# Editing a nanobody against an archaeal Lrp/AsnC regulator

The target is an Lrp/AsnC family transcriptional regulator from Candidatus Bathyarchaeota archaeon, possibly just one domain of it.

Target sequence: MVIIYVLVVTEVGKENEIAKELSKIKGVTEAKTVYGEFDVVARIEAENLKEVDEIITTVRKVSGIIRTVTLISA

Starting nanobody, numbered sequentially along the chain: QVQLVESGGGSVQAGGSLRLSCAASGSLSSDDDFGWFRQAPGKEREGVAALTNDGRDEYYANSVKGRFTVSLDNAKNTVYLQMNSLKPEDTALYYCAAGRNAFRLFKGLAKDAYWGQGTQVTVSA

Modelled complex:
């Protein structure tokens, strides 16, 4: 099992909508709005790296996301 | 055929900063993403940072979180790694790489990746 955090910058005013959309993606176990440099933090659980790749690709396709930062454990 | 040339390495004291550059020449695919790797003597090469070719998605090893920043200058076809708050354990040969998928590149799974020659970074206590 692999756990990954994705930090998301959204278009202004879309923070809650995007957090809700991300929470619906299979493998995204939690997505919530935050204060600071980033607008949403998503937690991803996957069985393997191929699944992580698929989930991240799906996250990137959500409309209104400007950029992301993904933190990966070594 | 893509050629990658790293520069900006050198010696610095702990707490210092360095900025690595990776100039890409040749015919880059619009789908090629970029990554930075490092290898210390006697250790396996590890992913440090990666960046999608549109500059939107960044990937970092937890060990460099908040200290290193990857960026892209599309006009110059150049990828940078800004390294701040350097520690002796950051001492390594740093490599630039290009390949189809930033995440797979970061994890060492991009089998058709292009690699630079490497630039040495040495951090003394």

None of these binders has been made or tested, so every structure and binding effect here is a prediction.

## Tyr59Thr

The binder's Tyr59, in CDR2, rests against Thr70 and Ile72 on a target strand. With Tyr59Thr, does the binder become less sticky?

Yes, it is predicted to bind less well, and the starting design remains the running best. No reliable pose emerges, but threonine may be too short to cover the surface under the ring.

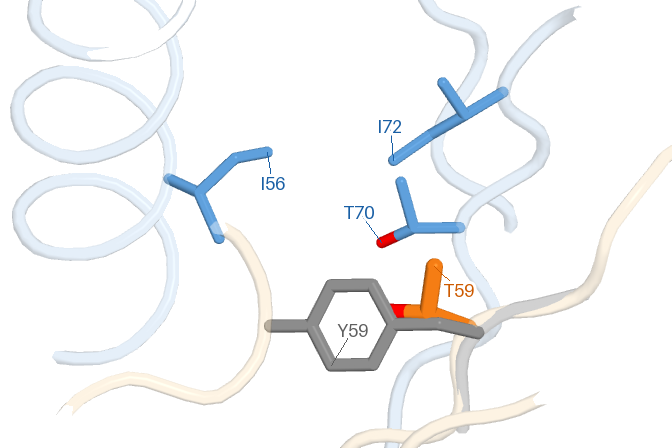
Tyr59Thr near target Ile56, Thr70 and Ile72, with the old side chain gray, the new one orange and target residues blue. Throughout, dashed lines are the polar contacts of just the one model drawn; a bond that most other predictions lack is treated as absent in the text.

## Arg56Ile

In CDR2, the binder's Arg56 lies against target Arg67 and makes a backbone hydrogen bond with Thr68. Would you expect Arg56Ile to destabilise the complex?

Yes, the complex is likely destabilised. The new contacts are uncertain. Isoleucine keeps the backbone groups, but its stiff, branched side chain may suit this spot less than flexible arginine.

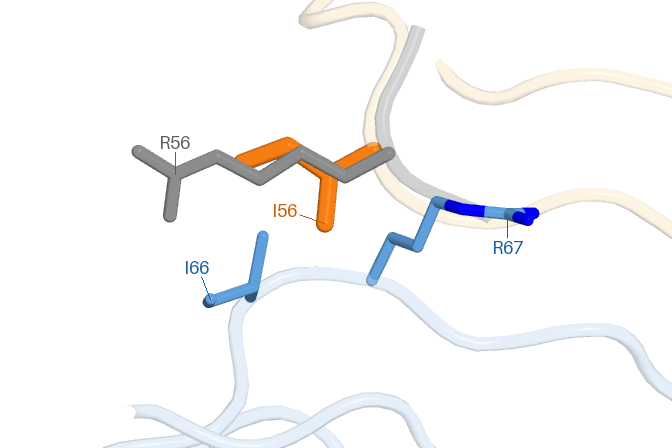
Arg56Ile beside target Ile66 and Arg67.

## Thr52Glu + Tyr59His

The binder's Thr52, also in CDR2, only grazes target Arg60, while Tyr59 covers Thr70 and Ile72. If the binder carried Thr52Glu + Tyr59His, would binding get stronger?

No, it is predicted to weaken sharply. A glutamate near an arginine looks attractive, but there is no dependable pose to show a salt bridge, and this candidate alone cannot separate the two edits.

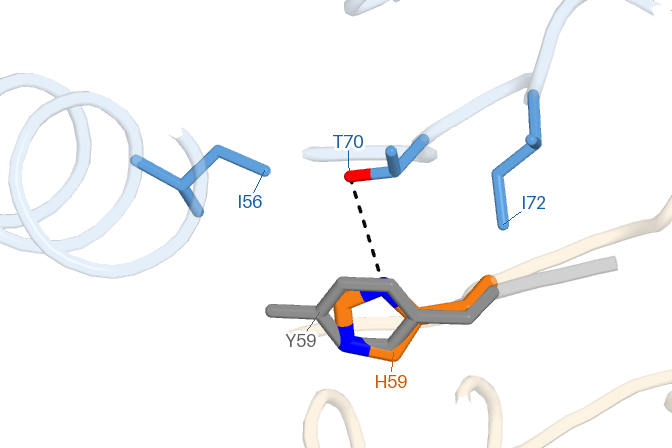
Tyr59His, one edit of the pair, near target Ile56, Thr70 and Ile72.

## Phe103Tyr

Phe103, in the binder's CDR3, nestles among Leu49, Val52, Asp53 and Ile56 on a target helix and also reaches Ile72. Is Phe103Tyr positive, negative or null for affinity?

Strongly negative, most likely. The variant cannot be placed with confidence. An added hydroxyl can be costly in mostly greasy surroundings unless it finds a partner, which may be the difficulty in this particular design.

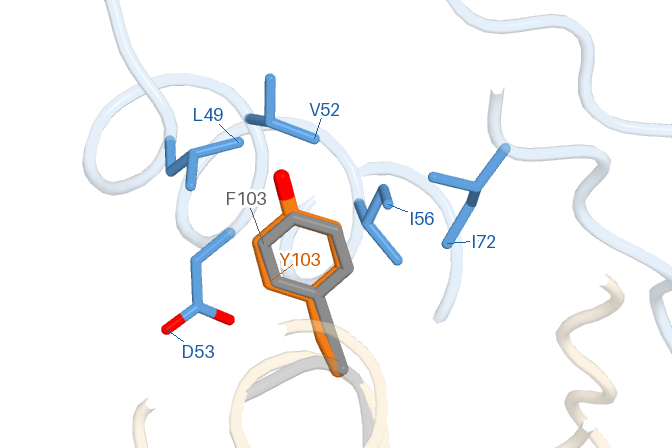
Phe103Tyr overlaid on the earlier pose, with target Leu49, Val52, Asp53, Ile56 and Ile72.

## Phe106Asp

Another CDR3 ring, the binder's Phe106, leans on target Ile72. Does Phe106Asp make the binder less sticky?

Yes, far less sticky by prediction. Its pose is unresolved, but the chemistry suggests a reason: a small, charged carboxylate prefers water and is a poor substitute for a ring against isoleucine.

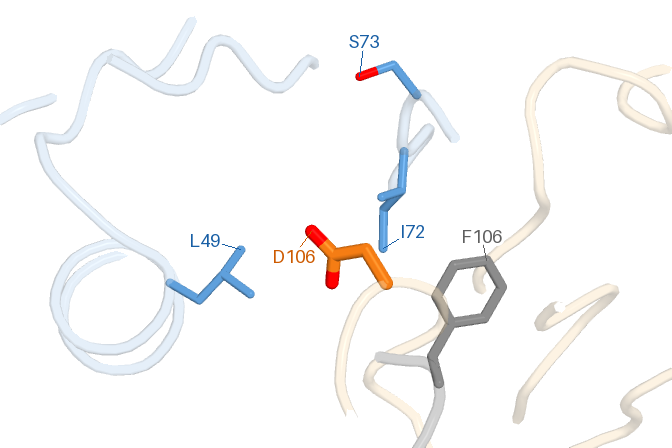
Phe106Asp overlaid on the earlier pose, near target Leu49, Ile72 and Ser73.

## Arg56Gly + Glu58Ser

The binder's Arg56 touches target Arg67 and pairs its backbone with Thr68. Its CDR2 neighbour Glu58 touches Val69 and makes backbone hydrogen bonds with Thr68 and Thr70. Should Arg56Gly + Glu58Ser destabilise the complex?

Yes, the modelled complex is much less stable, with no clear docking arrangement. Shrinking both side chains may remove packing and loosen the paired backbone, though neither edit can be singled out.

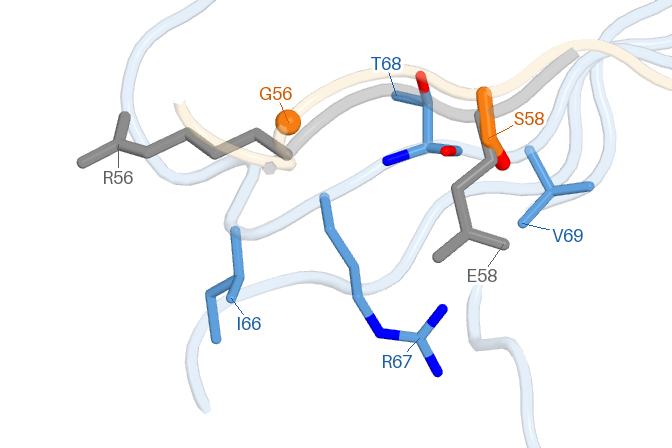
Arg56Gly + Glu58Ser overlaid on the earlier pose, along target Ile66, Arg67, Thr68 and Val69.

## Asp57Trp + Tyr59Phe

Asp57, in the binder's CDR2, sits against target Arg60, forms a salt bridge with it and hydrogen bonds to Thr68. Tyr59 contacts Thr70 and Ile72. Would Asp57Trp + Tyr59Phe strengthen binding?

No, predicted binding falls steeply, and the pose is too uncertain to read. Tryptophan could crowd the site, or Tyr59's hydroxyl could matter; the pair leaves both possibilities open.

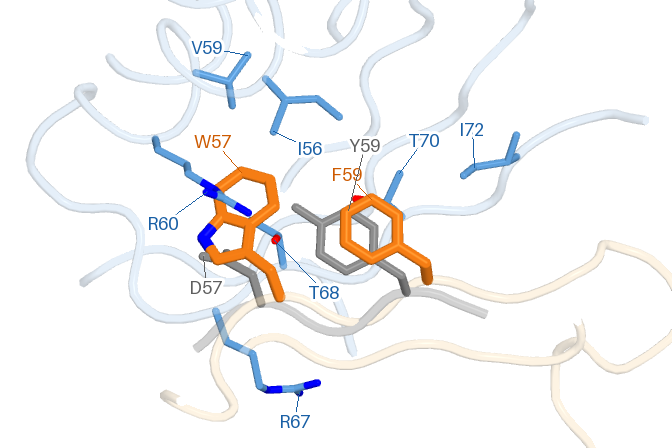
Asp57Trp + Tyr59Phe among target residues including Arg60, Thr68, Thr70 and Ile72.

## Tyr59His

This candidate changes only the binder's Tyr59, the ring over target Thr70 and Ile72. How would you rate Tyr59His for affinity: positive, negative or null?

Very negative, in all likelihood, with no trustworthy pose. Histidine is smaller and more polar, so an aromatic ring alone seems insufficient. This edit could account for the earlier loss with Thr52Glu, leaving that glutamate's own effect unknown.

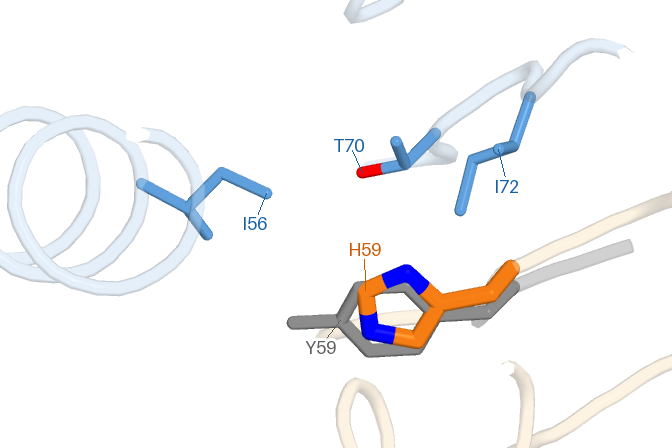
Tyr59His near target Ile56, Thr70 and Ile72.

## Arg104Lys

The binder's Arg104, in CDR3, makes only glancing contact with target Asp53. With Arg104Lys, does the binder lose stickiness?

No, it is predicted to be about equally sticky, so the starting design stays the running best. Lys104 forms a salt bridge with Asp53, but trading one long, positive side chain for another apparently changes little overall.

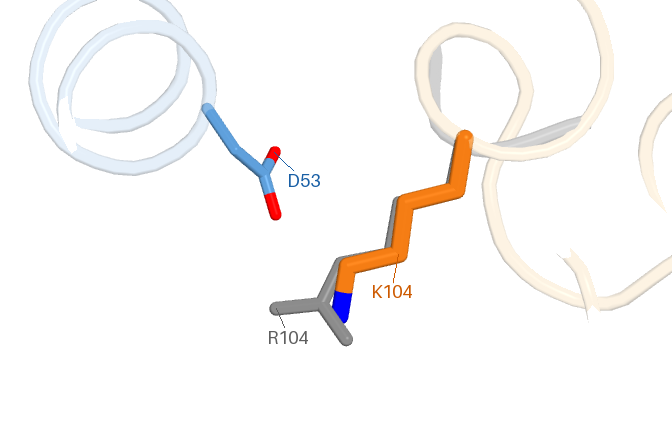
Arg104Lys beside target Asp53.

## Asp57Gly + Phe106Ser

The binder's Asp57 makes polar contacts with target Arg60 and Thr68, and its Phe106 covers Ile72. Would you expect Asp57Gly + Phe106Ser to destabilise the complex?

Yes, stability likely drops, and the contacts cannot be assigned. Losing the ring at 106 would fit the Phe106Asp result, but glycine may also loosen CDR2, so the cause stays ambiguous.

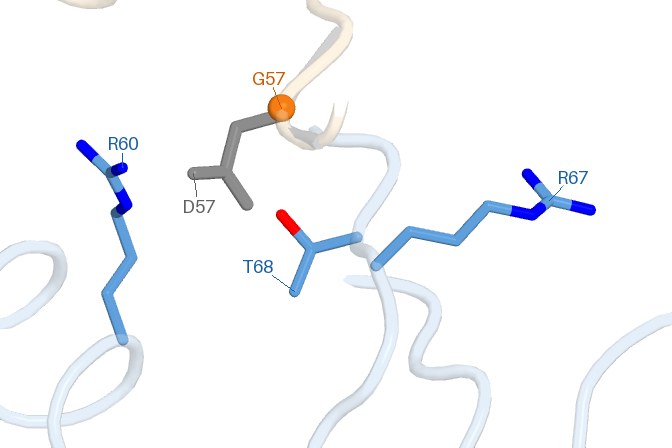
Asp57Gly, one edit of the pair, overlaid on the earlier pose near target Arg60, Arg67 and Thr68.

## Asp57Ala

Here the only change is at the binder's Asp57, with its salt bridge to target Arg60 and hydrogen bond to Thr68. If the binder carried Asp57Ala, would binding get stronger?

Yes, it is predicted to strengthen, and this candidate becomes the running best. Ala57 still touches Arg60 but gives up both polar interactions, so the contacts alone do not explain the gain. Perhaps they never repaid the cost of pulling aspartate out of water, while a methyl group fits cheaply.

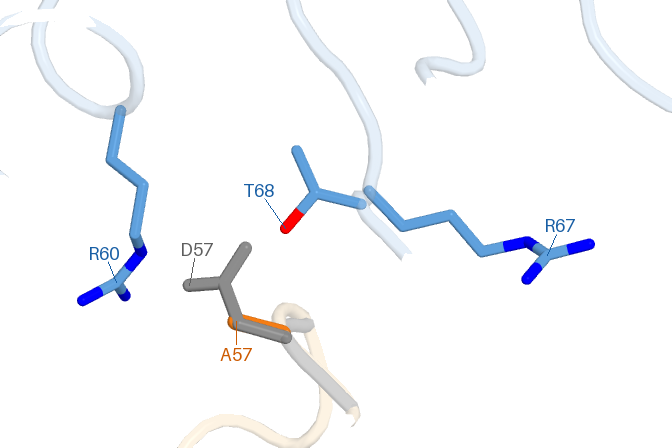
Asp57Ala near target Arg60, Arg67 and Thr68.

## Arg104Leu

In the running best, which now carries Ala57, the binder's Arg104 lies against target Asp53 and forms a salt bridge with it. Is Arg104Leu positive, negative or null for affinity?

Negative, most likely, so Arg104 stays. No convincing pose is found. Leucine cannot pair with Asp53 and may offer too little reach or surface to compensate.

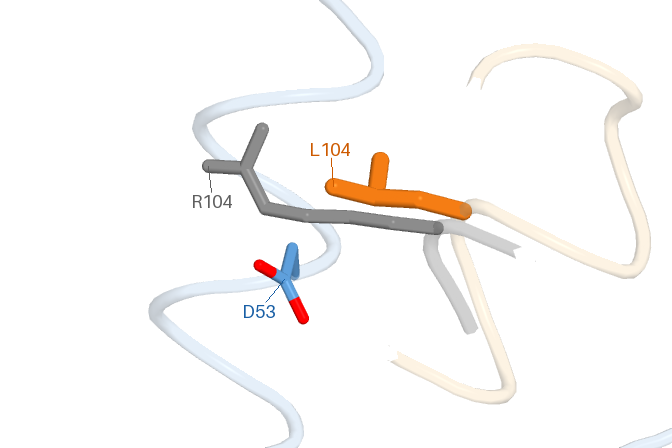
Arg104Leu beside target Asp53.

## Arg104Phe + Lys107Phe

The binder's Arg104 pairs with target Asp53, while Lys107, further along CDR3, rests on Leu49. Does Arg104Phe + Lys107Phe make the binder less sticky?

No, it is predicted to become stickier, and both edits join Ala57 in the running best. Phe104 lies against Lys50 and Asp53, and Phe107 spans Leu49 and Ile72. The salt bridge goes, as does the contact between binder Leu109 and target Leu49. Broader ring packing plausibly outweighs those losses, although the credit belongs to the pair.

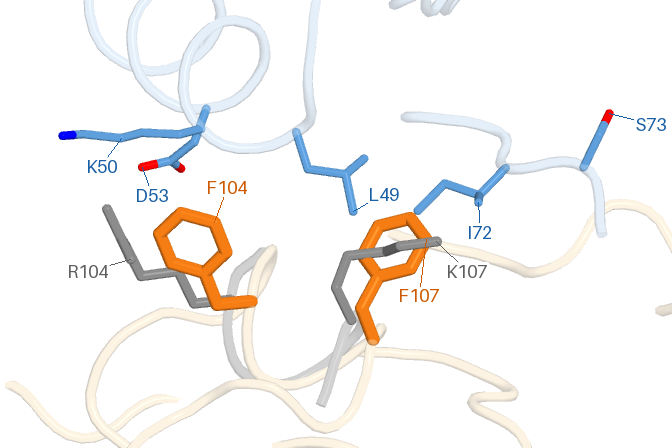
Arg104Phe + Lys107Phe among target Leu49, Lys50, Asp53, Ile72 and Ser73.

## Phe104Trp

The binder's new Phe104 contacts Lys50 and Asp53 on the target helix. Would you expect Phe104Trp to destabilise the complex?

No, the complex is likely stabilised, and Trp104 enters the running best. It keeps those contacts, extends to Leu49 and hydrogen bonds to Asp53. Tryptophan probably suits this mixed surface because it combines a broad face for packing with a ring NH for the acid.

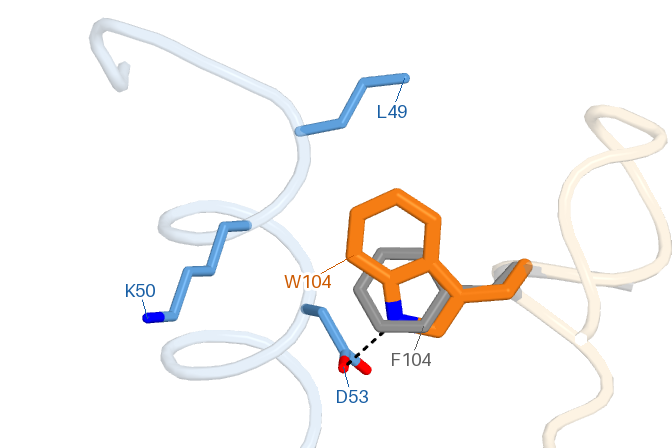
Phe104Trp against target Leu49, Lys50 and Asp53.

## Tyr59Ala

With Ala57, Trp104 and Phe107 in place, the binder's Tyr59 still lies over target Thr70 and Ile72. Would Tyr59Ala make binding stronger?

No, binding is predicted to become much weaker, so tyrosine stays. The pose is again unreliable. A methyl group probably leaves that surface uncovered, even with the remodelled CDR3.

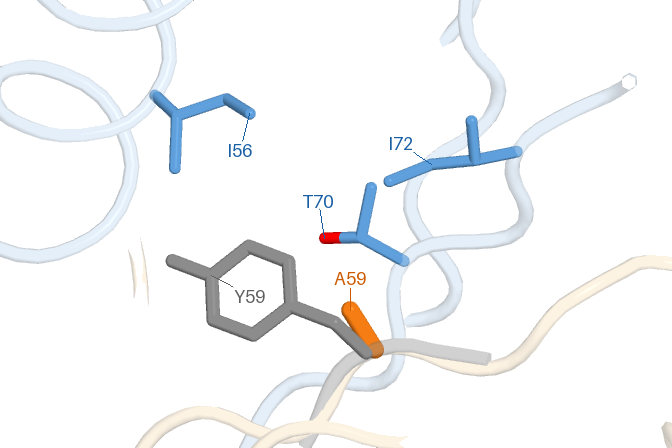
Tyr59Ala overlaid on the earlier pose, near target Ile56, Thr70 and Ile72.

## Phe103Tyr

In the running best, the binder's Phe103 touches target Leu49, Val52, Asp53 and Ile56, but no longer Ile72. In this setting, is Phe103Tyr positive, negative or null for affinity?

Null, most likely, and Phe103 is retained. Tyr103 keeps the same neighbours and hydrogen bonds to the backbone of Leu49, which may just offset the cost of burying its hydroxyl. The same edit caused a large predicted loss in the starting design, so its effect seems to depend on the surrounding residues.

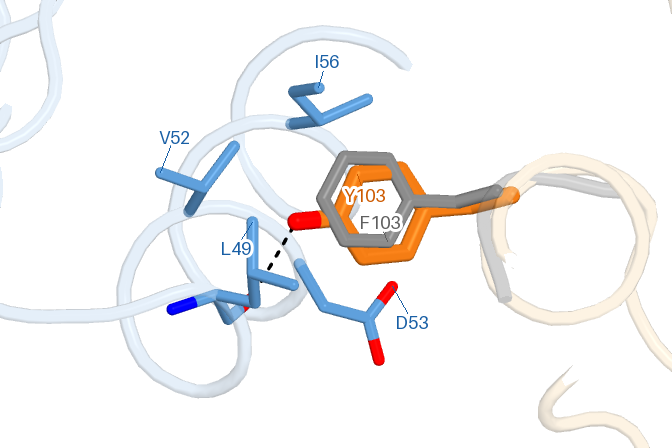
Phe103Tyr among target Leu49, Val52, Asp53 and Ile56.

## Thr52Trp

The binder's Thr52 just brushes target Arg60. With Thr52Trp, does the binder become less sticky?

Yes, far less sticky in the prediction, and the running best is unchanged. Trp52 does settle against Arg60, but the hydrogen bond between binder Asn62 and target Ser73 disappears. The bulky ring may shift CDR2 along the strand, though that lost bond hardly explains so large a drop.

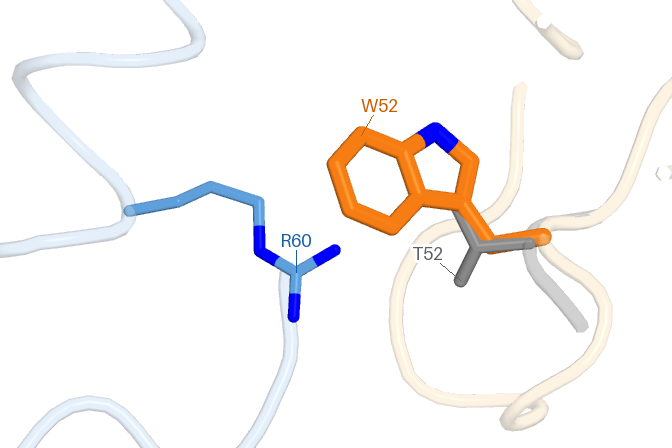
Thr52Trp beside target Arg60.

## The overall best design

The best design carries Asp57Ala + Arg104Trp + Lys107Phe. It is predicted to bind far better than the starting nanobody, with moderate confidence in the modelled interface.

Final sequence: QVQLVESGGGSVQAGGSLRLSCAASGSLSSDDDFGWFRQAPGKEREGVAALTNDGRAEYYANSVKGRFTVSLDNAKNTVYLQMNSLKPEDTALYYCAAGRNAFWLFFGLAKDAYWGQGTQVTVSA

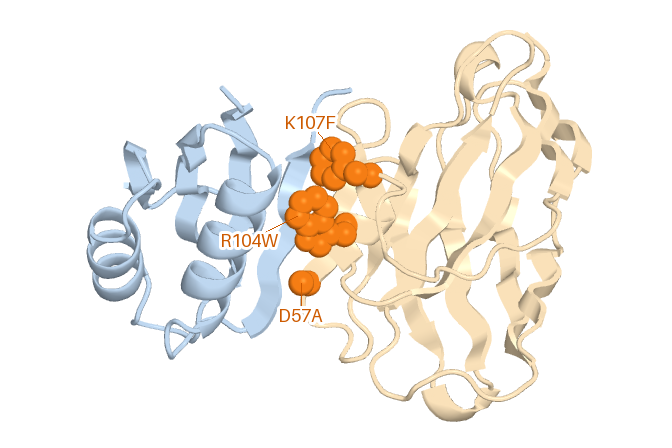
The final complex, with the target pale blue, the binder pale orange and the side chains that differ from the start as orange spheres.

## What this target wants from a binder

The predictions favor a binder that pairs with the target's strand and covers the neighbouring helix with aromatic rings. Along the strand, binder Arg56, Glu58, Tyr60 and Asn62 make backbone hydrogen bonds with target Thr68, Thr70 and Ile72. Binder Lys65 touches target Leu71, while binder Glu58 and Asp54 form salt bridges with target Arg67 and Arg60, respectively.

In CDR2, the predictions favor keeping Arg56 and Tyr59; every candidate that replaced either fared worse. Position 57 does best with a small alanine, despite the salt bridge that aspartate offers.

In CDR3, they favor phenylalanine at 103 against the target's Leu49, Val52 and Ile56, with tyrosine tolerated only in the improved design. Position 104 prefers tryptophan, which can both cover the helix and hydrogen bond to Asp53. Phe106 belongs over target Ile72, and Phe107 bridges Leu49 and Ile72, although it was never tried alone.

The predictions argue against smaller side chains at binder position 59, small polar ones at 106, leucine at 104 and tryptophan at 52. They also warn against judging an edit by one attractive contact: a salt bridge can be dispensable, and a new packing contact can accompany a much poorer complex.